Interviewer: The target is transcription elongation factor GreA from Katanobacteria.

Target sequence: MYIKDKNEKVMLTKEGLEELKRELQELIDVKRPEVVTKISVARDMGDLSENAAYVSARDQQAFIEGRISELEDIIKKAVVSTGVSSGGIVSVGSKIRVHVDGGEEEYIVVGAPEADPKEGKISHESPLGNALVGKKVGDKVEIEAPMGKLVYTILSVS

Starting minibinder: DEDERRARRRVEEIYDAYRRLSSDELYELVERLSAELSSRRNRRELWRVVLLMPLPPDPAERRRR

Here is the predicted structure of the unmutated complex.
Amino acid sequence: MYIKDKNEKVMLTKEGLEELKRELQELIDVKRPEVVTKISVARDMGDLSENAAYVSARDQQAFIEGRISELEDIIKKAVVSTGVSSGGIVSVGSKIRVHVDGGEEEYIVVGAPEADPKEGKISHESPLGNALVGKKVGDKVEIEAPMGKLVYTILSVS
Amino acid sequence: DEDERRARRRVEEIYDAYRRLSSDELYELVERLSAELSSRRNRRELWRVVLLMPLPPDPAERRRR
Repeated sequence: MYIKDKNEKVMLTKEGLEELKRELQELIDVKRPEVVTKISVARDMGDLSENAAYVSARDQQAFIEGRISELEDIIKKAVVSTGVSSGGIVSVGSKIRVHVDGGEEEYIVVGAPEADPKEGKISHESPLGNALVGKKVGDKVEIEAPMGKLVYTILSVS
Repeated sequence: DEDERRARRRVEEIYDAYRRLSSDELYELVERLSAELSSRRNRRELWRVVLLMPLPPDPAERRRR
């Protein structure tokens, strides 16, 4: 997941931030030392087979260091939403119920790094999430789609 | 109903695929999958799923940004 602008803040739920911090700690405490050991062992063996292992371990190291740098940047830029919107206004962390096309749907608006649409966690940057942030109960949100307009009515925000 | 069951399977395909697809590719996939459904309600359901995706901006939206 890319950060579009290095100076922009990254909106997260409290739970999402804690998960990212946990991932960062595991990378630093476990994965980074493990790959350093793999590199050392591969280098000490010194044959063609071990050169392949050395290259593989160096690639793993680059991935680990890249992920660490990305997580550090996200965490540095993080702005945590408490999940309860003031005055019933949709924000990052809000749990919402909506009516659309004769049915009801339930979503949690989350930060982009935390998104999981299948589990009902929609990014505030998704088309729907973006349209819903700042709205309140009773508001109608129209979204253009190739099959025509979709109209969402906000039933509850918690 | 058989069309509704088909729609559910198509929704699962979208969830399984979207991370590997560009915005244009996702829109094309959804167009193809929706054409297999007979009811307008089920076709619209697939498009509602697209609105949930953490997608890269589509070309029209990129021009605005």

Designer: All structures here are computed rather than measured, as is every verdict on whether a swap helps, harms or preserves binding.

Interviewer: The first mutant is R44H. In helix 3, the binder's R44 forms a salt bridge with the target's D101, hydrogen-bonds to the backbone of M147 and K149, and rests against M147 and L150. What happens?

Designer: Predicted affinity decreases. Histidine still touches M147 and L150 and hydrogen-bonds to D101, but the backbone bonds go, and neither it nor the binder's R48 forms a salt bridge with D101. Arginine's reach and charge probably both matter.

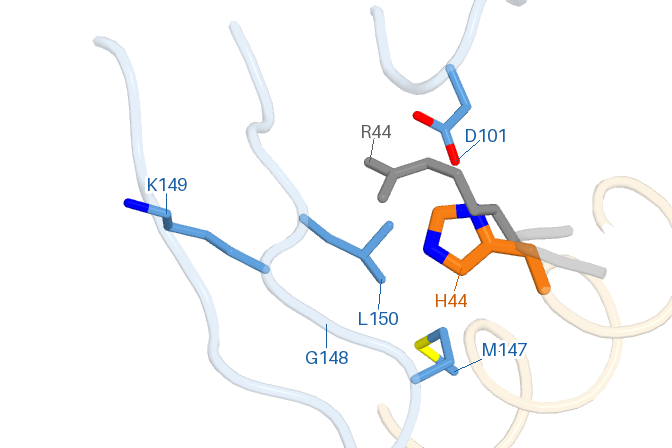
R44H near target D101, M147, K149 and L150, with the old side chain gray, the new one orange and target residues blue. These views use one predicted model apiece and draw its polar contacts as dashes; the description keeps to bonds found in a majority of the models.

Interviewer: What about Y15R? This helix 1 tyrosine lies against the target's P117 and K118.

Designer: Predicted binding is much weaker, and the binder has no reliable placement. Arginine likely removes a ring that suits proline while bringing positive charge near a lysine.

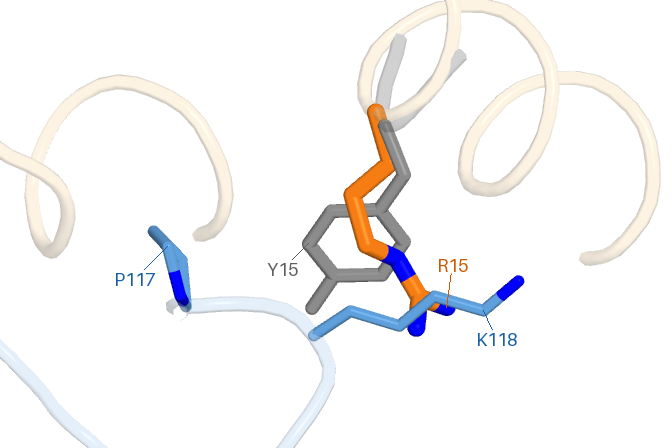
Y15R laid onto the earlier design's pose, beside target P117 and K118.

Interviewer: And Y18W, in the same helix, where tyrosine also touches the target's P117?

Designer: It comes out ahead in the prediction and is carried forward. Tryptophan keeps that contact, and the binder's L52 now reaches P117 too. The larger ring may enclose the proline more snugly.

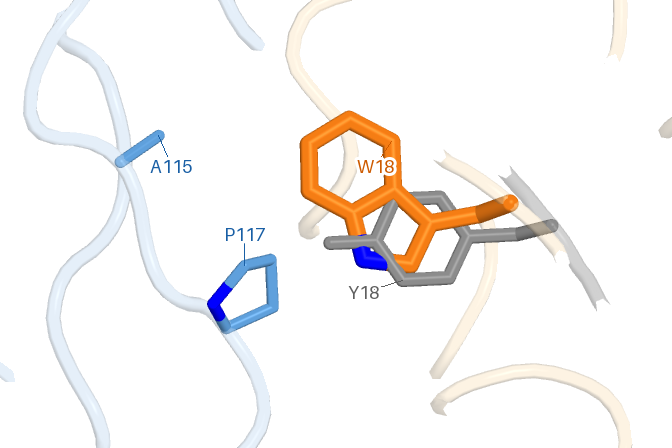
Y18W beside target A115 and P117.

Interviewer: L52I changes a helix 3 leucine that meets the target's Y107, P117 and I122. How does it fare?

Designer: Predicted affinity falls sharply. Isoleucine trades Y107 for L128, while the binder's W18 leaves P117 and its R19 loses a backbone hydrogen bond to A115. Both side chains are hydrophobic, so shape seems to be the issue.

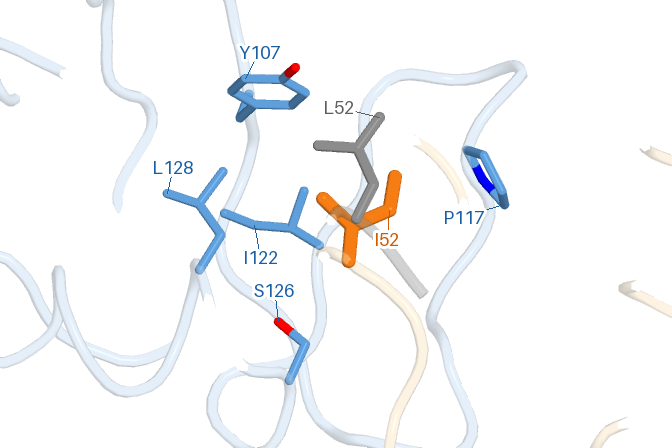
L52I among target Y107, P117, I122 and L128.

Interviewer: What does P54D do? That loop proline sits against the target's A115.

Designer: Predicted affinity increases, making this the best design so far. Aspartate touches and hydrogen-bonds to the target's S123, which plausibly outweighs having the negative charge of E125 nearby.

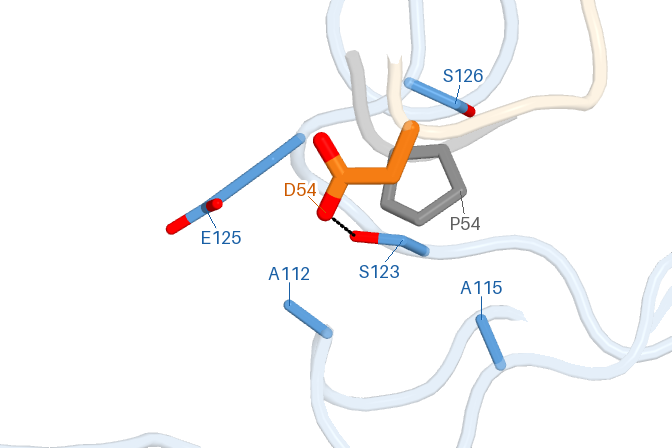
P54D near target A115, S123 and E125.

Interviewer: How about I14L, at a helix 1 position with no lasting target contact?

Designer: It comes out behind in the prediction. Leucine makes no lasting contact either, but the binder's Y27 loses touch with the target's P146. The binder's internal packing may shift.

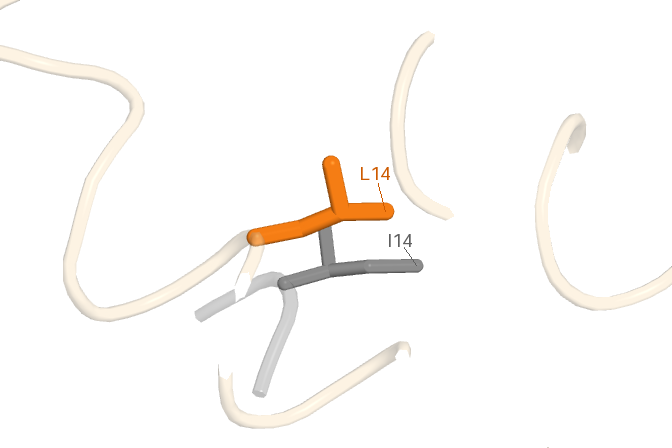
I14L, with no target residue close enough to draw.

Interviewer: L46 in helix 3 also lacks a steady target partner. What comes of L46F?

Designer: A large fall in predicted affinity. Phenylalanine stays off the target. The binder's R44 settles against D101, but its Y27 leaves P146 and its L51 leaves L150. The bulky ring could be disturbing the helices that present those residues.

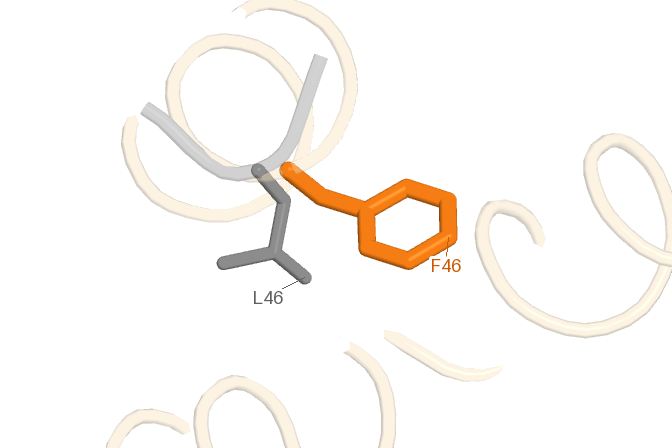
L46F, with no target residue nearby to show.

Interviewer: And E13I, where the helix 1 glutamate has no regular contact with the target?

Designer: Predicted binding is about the same. Isoleucine finds no partner either, and the swap is not kept.

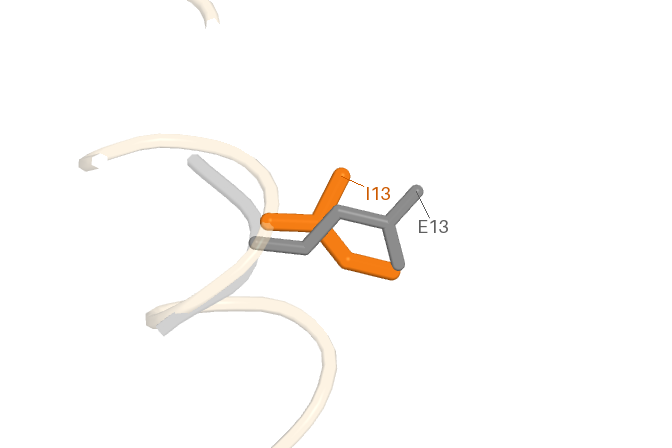
E13I, with no target residue within drawing range.

Interviewer: Take R40E/P56S/P57E. R40 in helix 3 hydrogen-bonds to the backbone of the target's M147, and the two loop prolines make no stable contact. What is the result?

Designer: Predicted binding is stronger, and all three swaps go into the best design so far. E40 gives up its contact, S56 hydrogen-bonds to the target's E125, and E57 grazes A112. Elsewhere, the binder's R64 gains a salt bridge with E70, its R65 bonds to the A112 backbone and its L51 meets Y152, though its R44 leaves L150. A freer loop may let the tail settle onto the target, but no single swap can take the credit.

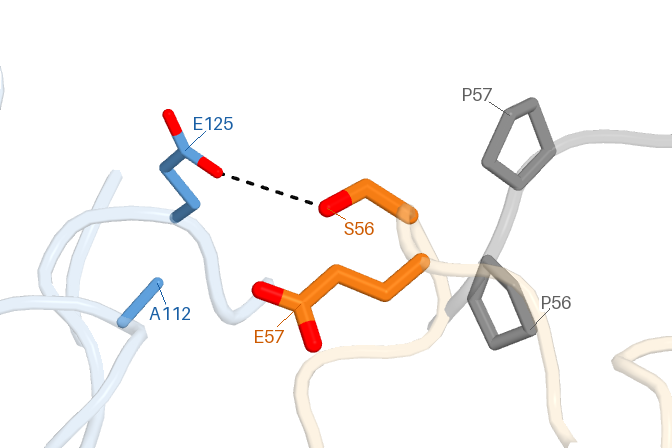
P56S/P57E near target A112 and E125.

Interviewer: What about S38R, at a loop serine with no persistent target contact?

Designer: Predicted affinity is essentially unchanged. The longer arginine gains no steady partner, so serine stays.

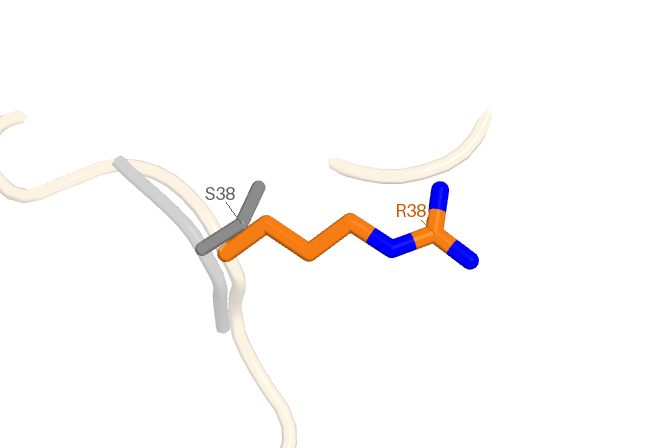
S38R, with no target residue close enough to appear.

Interviewer: M53F replaces a loop methionine that rests on the target's P117. How does it compare?

Designer: It comes out level in the prediction and is not adopted. Phenylalanine also touches P117, suggesting that either hydrophobic side chain serves. The binder's D54 fits less closely against S123 and its S56 loses the bond to E125, at no evident net cost.

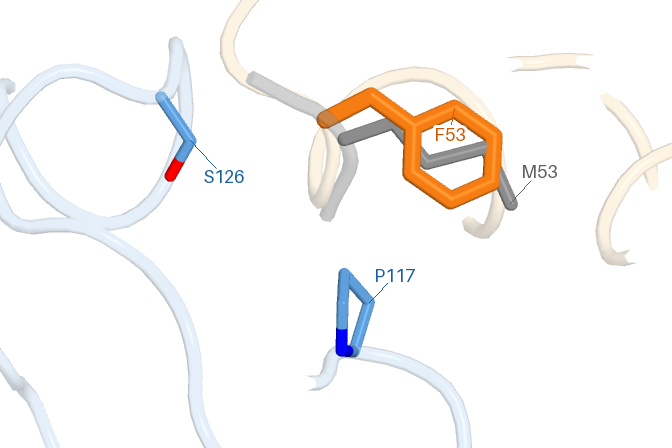
M53F near target P117 and S126.

Interviewer: Consider R19F/R48K/L52F. Loop residue R19 brushes the target's A115, D116 and P117. In helix 3, R48 lies against V100 and L150 and forms salt bridges with D101 and E105, while L52 now touches Y107 and I122. What follows?

Designer: Predicted affinity decreases steeply, and the binder shifts position. F19 meets D116, K48 keeps only E105 and L150, and F52 adds P117 and L128. The binder's L51 loses P127 and L150, its D54 loosens from S123, and its E45 approaches the like-charged D101. Lost salt bridging or crowding by the new rings could be responsible, but the swaps cannot be separated.

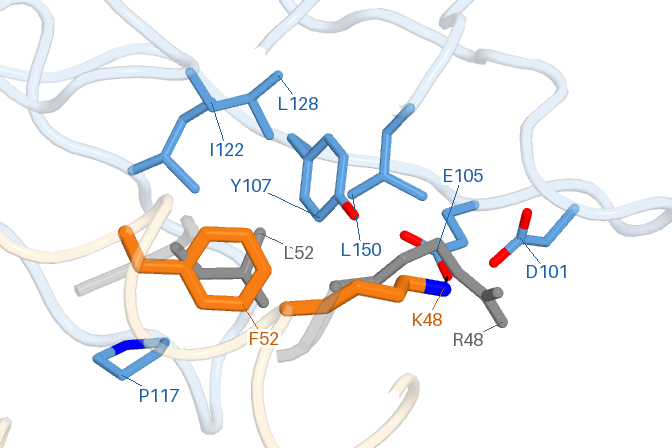
R48K/L52F with target D101, E105, Y107, I122 and L150.

Interviewer: And E12H, where the helix 1 glutamate forms a salt bridge with the target's K118?

Designer: Predicted binding holds steady. Histidine only skims K118, so that bridge appears to contribute little. The design keeps E12.

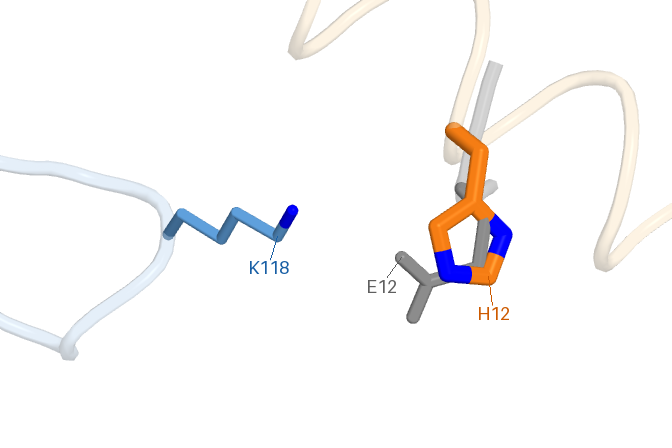
E12H beside target K118.

Interviewer: E13I/E28A/E31Y replaces one glutamate in helix 1 and two in helix 2, none in steady contact with the target. Where does it land?

Designer: About even with the best design so far in the prediction. None of the new side chains engages the target, and none is kept.

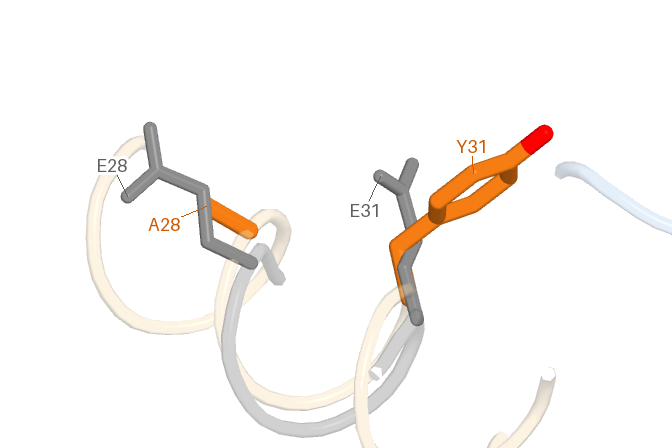
E28A/E31Y, with no target residue near enough to include.

Interviewer: What of D54T? This loop aspartate hydrogen-bonds to the target's S123 and now nestles against S123, S126 and the like-charged E125.

Designer: It comes out far behind in the prediction. The binder moves, leaving threonine just brushing P127. The binder's L55 picks up S126, L128 and I143, but its Y15 loses P117 and its R44 loses M147 and the K149 backbone. Aspartate's bond to S123, which neither proline nor threonine makes, may anchor the loop.

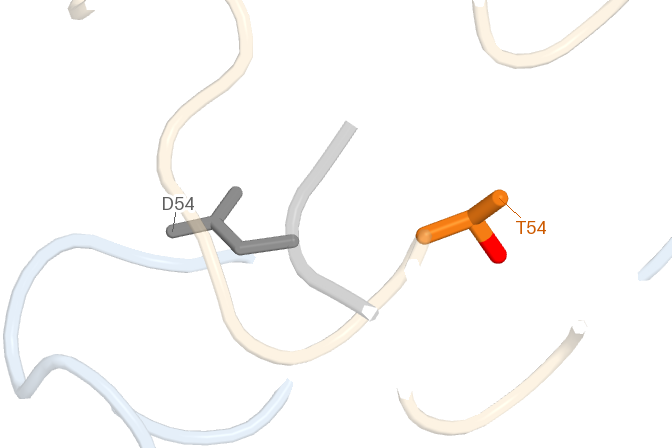
D54T with the old binder laid onto the new pose, and no target residue close enough to draw.

Interviewer: Then R44L/L51K/R65N. R44 holds the target's D101, M147 and K149 backbone. L51, also in helix 3, sits among P127, I143, L150 and Y152, with a backbone bond to L128. In the tail, R65 forms a salt bridge with E70, bonds to the A112 backbone and touches P113, near the like-charged R67. What happens?

Designer: Predicted affinity falls. L44 touches only M147 and L150, and N65 has no lasting partner. K51 gains A145 and a bond to the E144 backbone but loses L150 and Y152. The binder's R41 takes up a salt bridge with D101, while its R48 loses D101 and V100. Removing two arginines and putting a charge into a hydrophobic patch are all plausible costs, though none is isolated here.

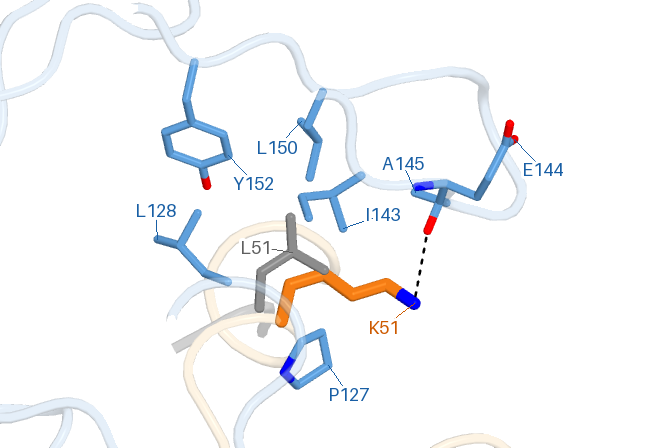
L51K among target P127, I143, E144, L150 and Y152.

Interviewer: Which design is best overall?

Designer: The one carrying Y18W/R40E/P54D/P56S/P57E. Its predicted binding is much stronger than the starting design's, and its interface is modelled with confidence.

Final sequence: DEDERRARRRVEEIYDAWRRLSSDELYELVERLSAELSSERNRRELWRVVLLMDLSEDPAERRRR

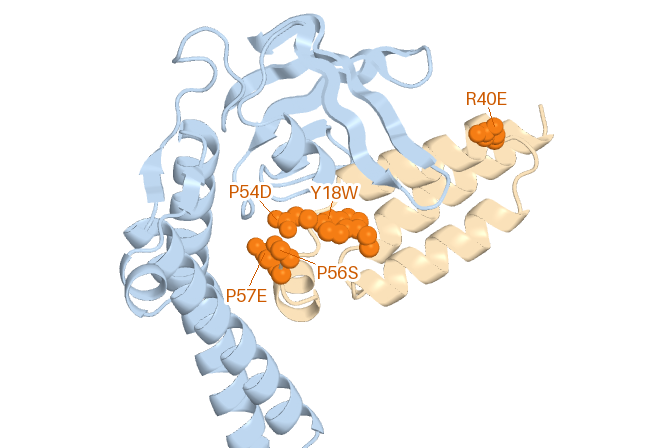
The whole final complex, target pale blue and binder pale orange, with side chains that differ from the start as orange spheres.

Interviewer: What does this target want from a binder?

Designer: The predictions favor aromatic rings around the target's P117, with tyrosine at binder position 15 and tryptophan at 18, supported by methionine or phenylalanine at 53. They favor arginine at 44 facing the target's D101 and K149 backbone, leucine at 52 against Y107 and I122, and aspartate at 54 bonding to S123.

The best model also sets the binder's R48 against D101 and E105, its L51 in the patch around I143 and L150, its W47 and Y27 on P146, and its tail arginines beside E70. Those positions were changed only in combination or not at all, so their individual worth is less certain.

Binder positions 12, 13, 28, 31 and 38 tolerate the swaps tried. The predictions argue against arginine at 15, a shorter side chain at 44, isoleucine at 52 and threonine at 54. They also discourage reshaping I14 or L46, which seem to support the interface without touching the target.